# Fitting a nanobody to a helical patch of mixed chemistry

A surface that mixes oily and charged side chains poses a chemical problem. A binder must cover the nonpolar parts without stranding polar groups away from water or crowding like charges together. Our target, a plasmid stabilization system protein from Flavobacteriales, presents such a site, mostly on helices, with aromatic rings among lysines and acids.

Target sequence: MRYNLVILDQAQEEINQAYKYYLEISFSVMKSFDDQLEKAYQSLETNPFFQFRYKRLRALPFKSFPYMIFFDINEEEKVVYIYSVFNTNQSPEKYPDR

Starting nanobody: EVKLVESGGGLVQPGGSLRLSCAASGSISSLLSVGWYRQTPGKQRDLVADIYRYGATVYGDSVKGRFTISRDNTKNTVYLQMNSLKPEDTAVYYCYGVDSDGNAYWGQGTQVTVSS

In silico complex, binder last:
Amino acid sequence: MRYNLVILDQAQEEINQAYKYYLEISFSVMKSFDDQLEKAYQSLETNPFFQFRYKRLRALPFKSFPYMIFFDINEEEKVVYIYSVFNTNQSPEKYPDR
Amino acid sequence: EVKLVESGGGLVQPGGSLRLSCAASGSISSLLSVGWYRQTPGKQRDLVADIYRYGATVYGDSVKGRFTISRDNTKNTVYLQMNSLKPEDTAVYYCYGVDSDGNAYWGQGTQVTVSS
């Protein structure tokens, strides 16, 4: 029913950079990003079965920000591994490869 | 209402370390962010470090790589580990929190002095 989230090092660094970037714009924009990250986490914790991009990784896009969460599921452990919070203004060639 | 109380400030030699603590009277997990600002006389408060409710961190450029912010929700406390301290780090350090409604909470500050 519920999954634990494990945010891998690359994803954590990308999240930190996003918070810093949006905070430099305004607190309000950063808070809006934080709200969408919270909603994404809640979705992954309750129902992580999304199919957006190919290979072994699944993707969940943000609605109002140019980011996608790339993740994988370990059903035996009930864990979602978050590999990247990817800025979609970058080339698809830079998508995480797992 | 959340009250924030700093501790751990003091005098330290250049190259030394200090750990600041910020204890909250309310649940720290209900805050959007908790962090540290610092102020030298005659200047505005500068961001030192923030930690957000899901573990994201933001550091000021002058402290990145030397300072580490962390949170312990069970002790309702945020820590700032300050390593490789420089005279330029001398300031009053304020704990600062923001709730999800945007209300800000400030501690009273703790002095950090880096001097030989």

Structures and binding changes alike are computed by a model, and none has been measured. Residues are numbered sequentially along each chain, without an antibody numbering scheme.

The nanobody starts out using all three of its binding loops, chiefly CDR2. Every mutation is in the nanobody, and each mutant is compared with the template, meaning the best design so far.

## 1. What does A56Q do beside a target ring?

Ala56, in CDR2, rests against the target's Tyr19. Glutamine is longer and polar.

Prediction: The mutant ranks far lower, and the model finds no reliable way to dock it. The space beside Tyr19 may be too tight for glutamine.

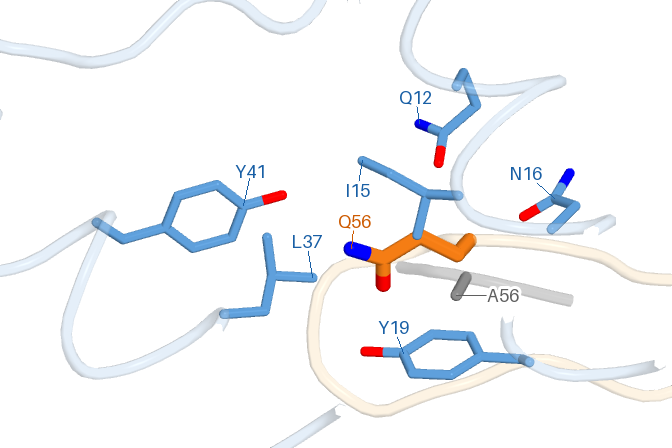
A56Q near the target's Asn16 and Tyr19, with the old side chain in gray, the new one in orange and target residues in blue. Here and below, any dashes link polar atoms that lie close in one sampled model; a bond that most other predictions lack is treated as absent in the text.

## 2. How does R53V/Y54I fare against the acids?

In CDR2, Arg53 forms salt bridges with the target's Asp34, Asp35 and Glu38. Tyr54 hydrogen-bonds to Glu38 and lies against it and the target's Tyr41.

Prediction: Binding is predicted to diminish sharply, leaving the pose uncertain. Two hydrocarbon side chains offer carboxylates no partner, a plausible cause, though their effects cannot be separated.

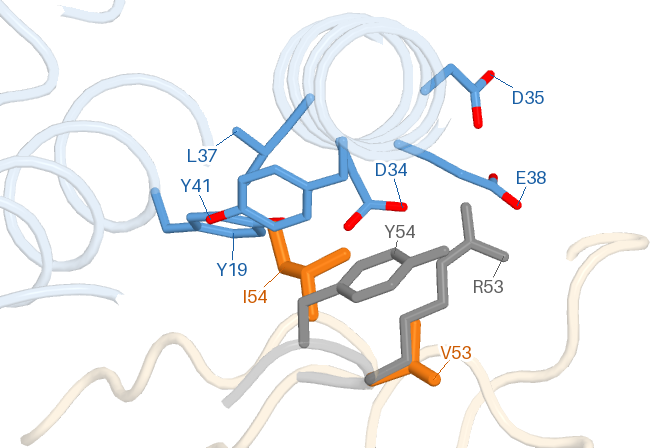
R53V/Y54I overlaid on the template's pose, near the target's Asp34, Asp35, Glu38 and Tyr41.

## 3. What follows from R53Q/V98P?

Glutamine replaces the acid-binding Arg53. Proline replaces Val98 in CDR3, which touches the target's Phe27.

Prediction: This pair is predicted to destabilize the complex greatly, and no dependable pose emerges. The lost charge, a loop distorted by proline, or both could be responsible.

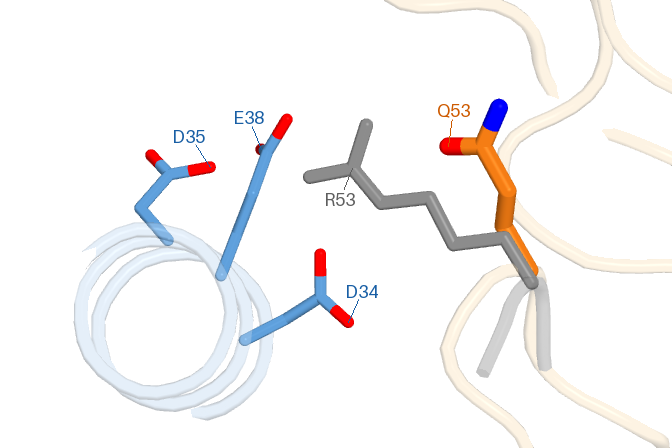
R53Q overlaid on the template's pose, beside the target's Asp34, Asp35 and Glu38.

## 4. Does the extra carbon of V58I matter?

Val58, in CDR2, sits against the target's Tyr19 and Lys20.

Prediction: The ranking is essentially unchanged, so valine stays. Isoleucine touches the same residues, suggesting that the added carbon fits but contributes little.

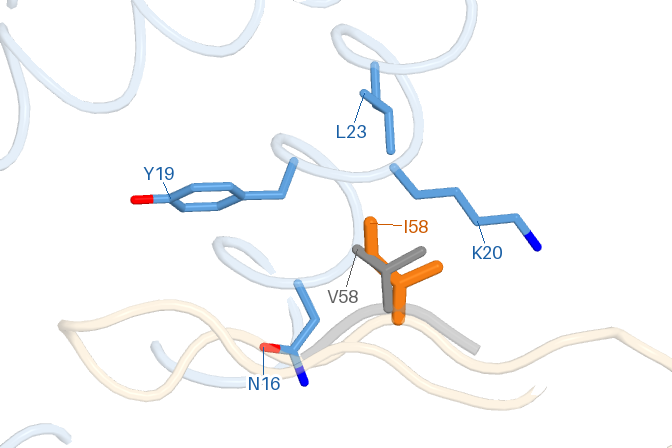
V58I beside the target's Tyr19 and Lys20.

## 5. How does A56D compare with alanine?

Aspartate puts a negative charge where the methyl group of Ala56 meets the target's Tyr19.

Prediction: A steep drop in binding is predicted, with no trustworthy pose. Like glutamine, aspartate is larger and more polar than alanine, and either property could be the problem.

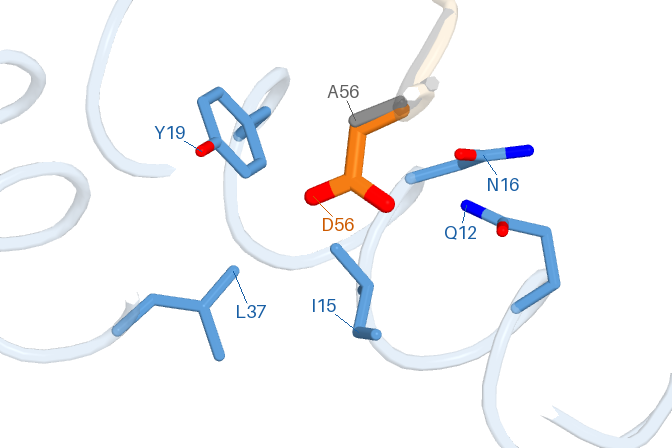
A56D overlaid on the template's pose, near the target's Asn16 and Tyr19.

## 6. What happens with Y54E?

Glutamate replaces the Tyr54 ring that contacts the target's Glu38 and Tyr41.

Prediction: The mutant ranks much lower and cannot be placed with confidence. It probably loses ring packing while pushing a negative charge toward Glu38.

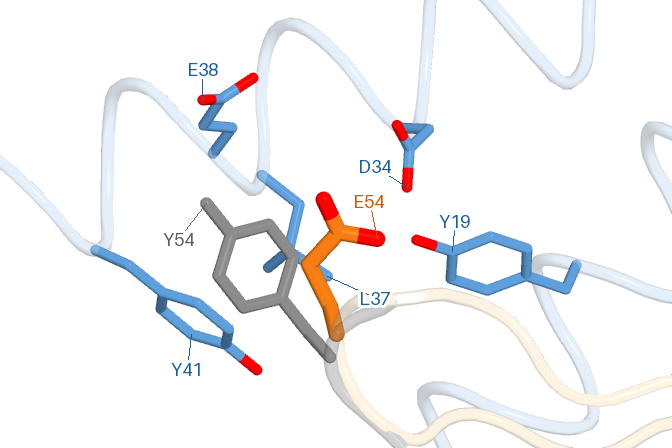
Y54E overlaid on the template's pose, near the target's Glu38 and Tyr41.

## 7. What does Y52L make of a nonpolar patch?

Tyr52, in CDR2, lies against the target's Tyr19 and Met30. Leucine is hydrophobic, but shorter and branched.

Prediction: The complex is predicted to be strongly destabilized, its geometry unresolved. Hydrophobicity alone seems insufficient here, so reach or shape may count too.

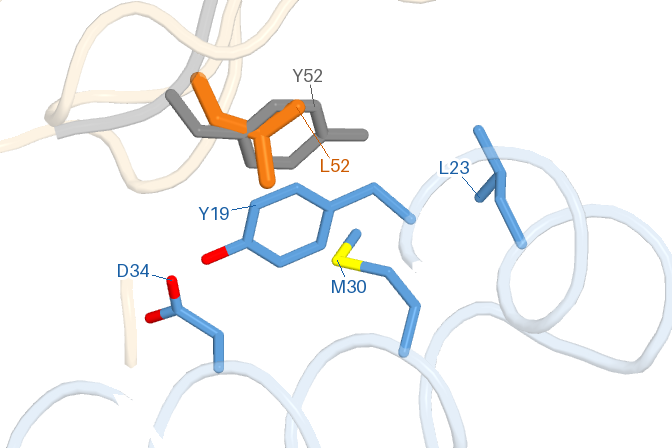
Y52L near the target's Tyr19, Leu23 and Met30.

## 8. What do the hydroxyls removed by Y52F/Y59F contribute?

Both CDR2 tyrosines become phenylalanine. Tyr52 contacts the target's Tyr19 and Met30, while Tyr59 only grazes its Lys20.

Prediction: The pair is predicted to boost binding and becomes the template. Phe52 keeps both contacts, and the Phe59 backbone hydrogen-bonds to Lys20. A ring without a hydroxyl may suit the nonpolar patch better, but this mutant cannot apportion the credit.

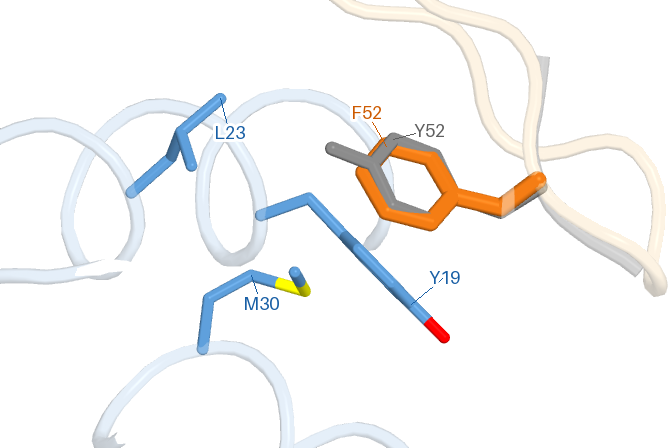
Y52F beside the target's Tyr19, Leu23 and Met30.

## 9. How does T57A/F59N affect two backbone contacts?

In CDR2, Thr57 and Phe59 make backbone hydrogen bonds to the target's Asn16 and Lys20, respectively.

Prediction: This mutant ranks far below the template, without a credible pose. Backbone bonds could in principle survive both changes, so one or both side chains may help hold the loop in shape.

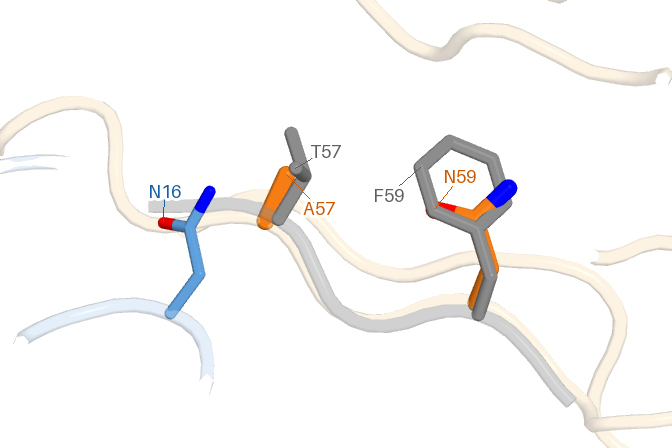
T57A/F59N, with the target's Asn16 shown.

## 10. What difference does T57S make?

Serine keeps the hydroxyl of Thr57, the partner of the target's Asn16, but lacks its methyl group.

Prediction: It ranks lower. The backbone bond to Asn16 survives, so the contacts do not explain the drop. Threonine's branching may steady the backbone.

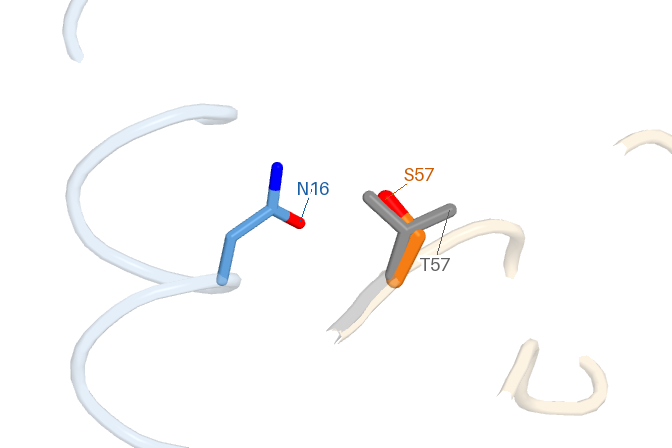
T57S next to the target's Asn16.

## 11. Where does Y54W/T57N land?

Tyr54, against the target's Glu38 and Tyr41, becomes a larger ring. Thr57, bonded to the target's Asn16, becomes an amide.

Prediction: Together they are predicted to diminish binding. Trp54 retains the packing but loses the hydrogen bond to Glu38, while Asn57 adds a second bond to Asn16. The binder's Ser100 also loses its backbone bond to the target's Lys31, and the binder's Arg53 approaches that like-charged lysine. These costs may outweigh the new bond.

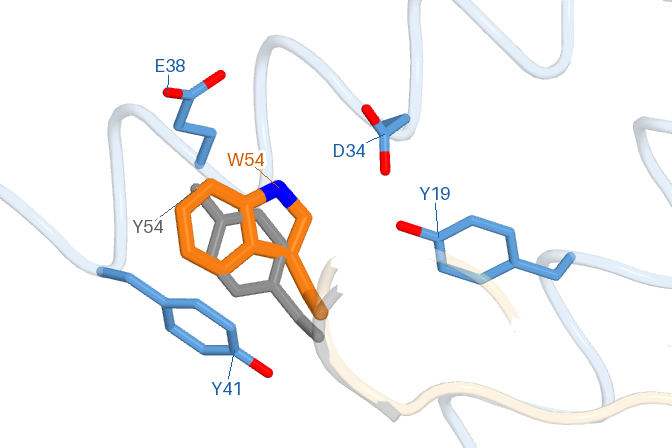
Y54W near the target's Glu38 and Tyr41.

## 12. How does F52M compare with a ring?

Flexible methionine replaces Phe52 against the target's Tyr19 and Met30.

Prediction: The mutant ranks below the template, although Met52 reaches both residues. Taken with the leucine result, this suggests that a flat, rigid ring fills the spot best.

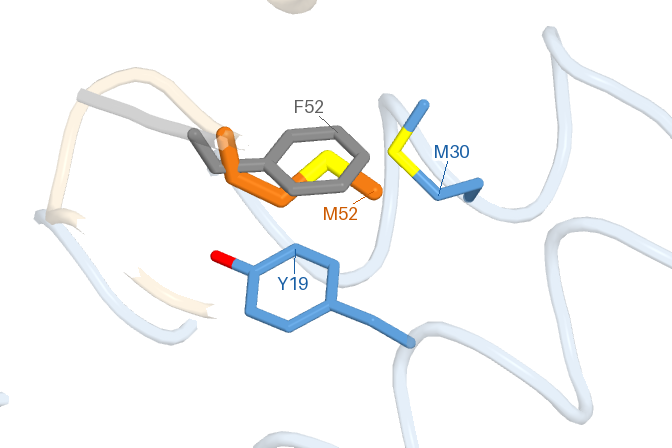
F52M beside the target's Tyr19 and Met30.

## 13. What comes of F52G/S100Y?

Phe52 gives up the ring that meets the target's Tyr19 and Met30. Ser100 in CDR3, whose backbone bonds to the target's Lys31, gains a ring.

Prediction: Severe destabilization is predicted, and the docking becomes uncertain. Emptying position 52 is a likely contributor, but Tyr100 is not tested alone.

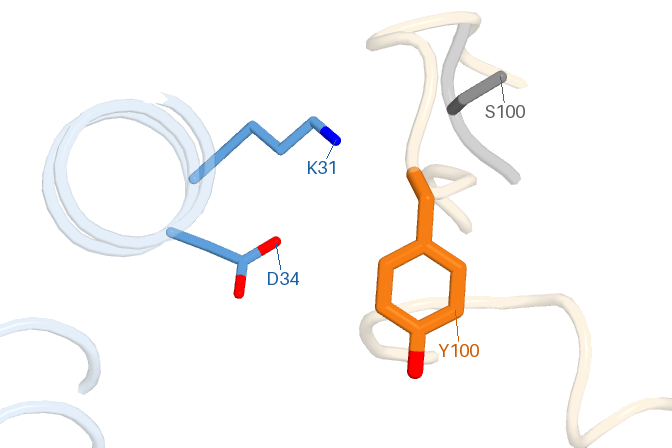
S100Y near the target's Lys31 and Asp34.

## 14. What does L32A change in CDR1?

In this template, Leu32 touches the target's Phe27, Met30, Lys31 and Asp34.

Prediction: Trimming it is predicted to diminish binding. Ala32 reaches only Lys31, so lost packing, particularly with Phe27 and Met30, is the likely cost.

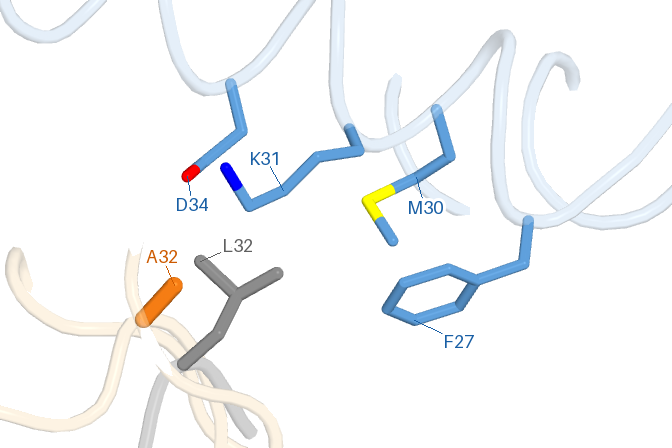
L32A among the target's Phe27, Met30, Lys31 and Asp34.

## 15. How does T57S/S100G play out?

Thr57 and Ser100, whose backbones bond to the target's Asn16 and Lys31 respectively, both shrink.

Prediction: The mutant ranks far lower and has no well-defined pose. T57S alone costs less, which suggests that glycine adds to the damage, perhaps by loosening CDR3.

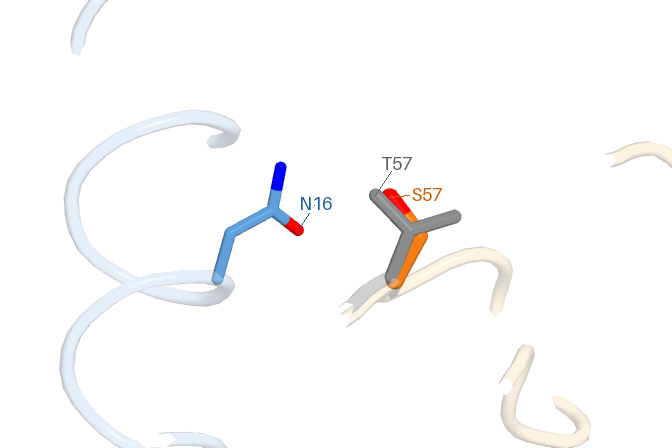
T57S beside the target's Asn16.

## 16. What does the charge shift in Y54R/D99N do?

Arginine replaces Tyr54 against the target's Glu38 and Tyr41. Asparagine neutralizes Asp99, a CDR3 residue with no lasting target contact.

Prediction: The pair is predicted to boost binding greatly and becomes the template. Arg54 forms salt bridges with the target's Glu38 and Glu45 while still lying against Tyr41, and the binder's Arg53 lets go of Glu38. Asn99 merely brushes the target's Phe27. Pairing arginine with two acids is an appealing explanation, though neither mutation is tested alone.

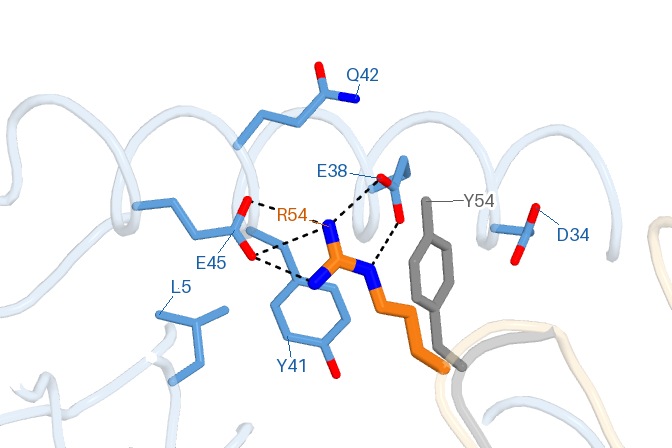
Y54R near the target's Glu38, Tyr41 and Glu45.

## 17. Does F59Y shift the balance?

This restores the original hydroxyl to Phe59, whose backbone bonds to the target's Lys20.

Prediction: The two rank about level, so phenylalanine stays. Tyr59 keeps the backbone bond. Elsewhere, the binder's Leu32 trades the target's Phe27 for Lys31, and Arg53 settles against the target's Glu38. The tie hints that Y52F drove the gain in mutant 8, although the background has since changed.

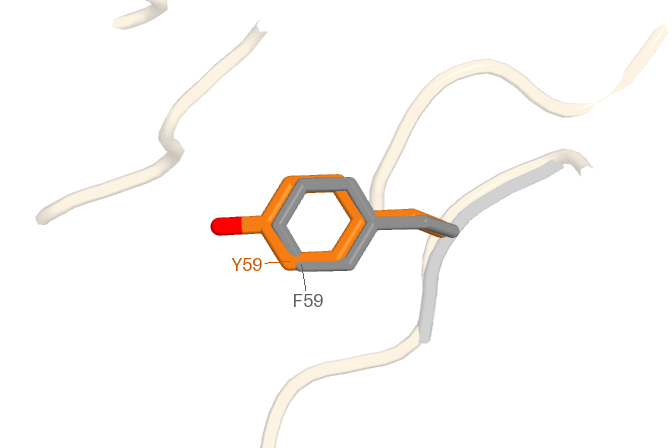
F59Y, with no target residue near enough to be drawn.

## 18. How does S100D sit near opposite charges?

In the current template, Ser100 only skims the target's Phe27 and Lys31. Aspartate adds a negative charge.

Prediction: The mutation is predicted to stabilize the complex and is kept. Asp100 leans on Lys31 and forms a salt bridge with it. That apparently outweighs its closeness to the target's like-charged Asp34 and the loss of the binder's Arg53 bridge to that acid.

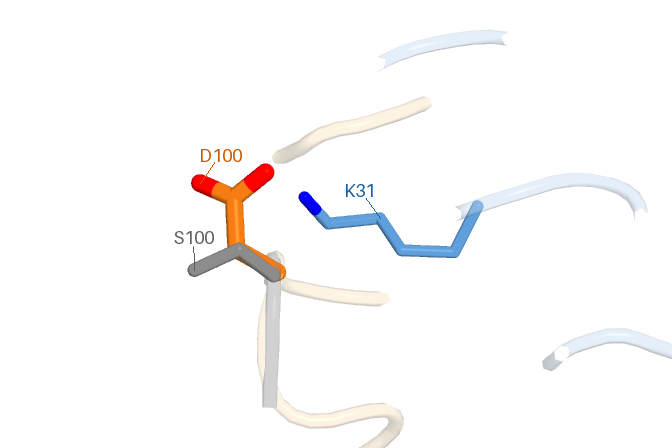
S100D beside the target's Lys31.

## What does this target want from a binder?

The best design overall is mutant 18, carrying Y52F/Y54R/Y59F/D99N/S100D. It ranks far higher than the starting nanobody, and its interface is modelled with confidence.

Final nanobody: EVKLVESGGGLVQPGGSLRLSCAASGSISSLLSVGWYRQTPGKQRDLVADIFRRGATVFGDSVKGRFTISRDNTKNTVYLQMNSLKPEDTAVYYCYGVNDDGNAYWGQGTQVTVSS

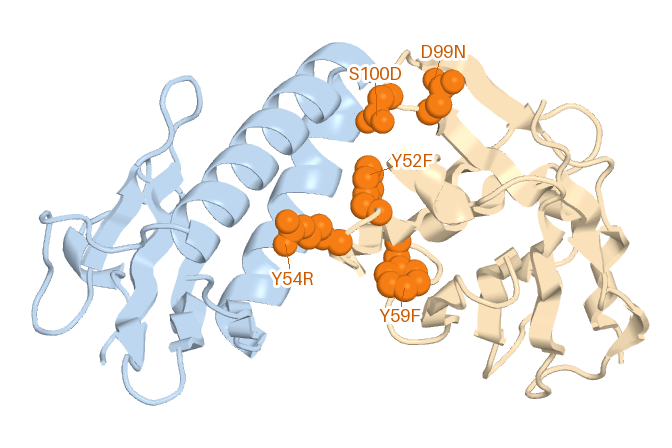
The final complex, with the target in pale blue, the binder in pale orange and side chains that differ from the start as orange spheres.

The predictions favor close nonpolar packing over the target's Tyr19, Phe27 and Met30. On the binder, that means an aromatic ring at 52, leucine at 32, a small alanine at 56, and valine or isoleucine at 58. Val98 also covers Phe27. Threonine at 57 and either phenylalanine or tyrosine at 59 suit the stretch whose backbone bonds to the target's Asn16 and Lys20.

Around this patch, the predictions favor complementary charges. The binder's Arg54 meets the target's Glu38 and Glu45, and Asp100 meets Lys31. In the nanobody framework, Asp61 pairs with the target's Lys20 and Lys64 with its Glu13, though neither is varied. The role of the binder's Arg53 is unsettled, since it is only replaced in double mutants and its salt bridges fade in the final model.

The modelled results argue against larger polar residues at 56, an acid at 54, a nonaromatic side chain at 52, and trimming Leu32 or Thr57.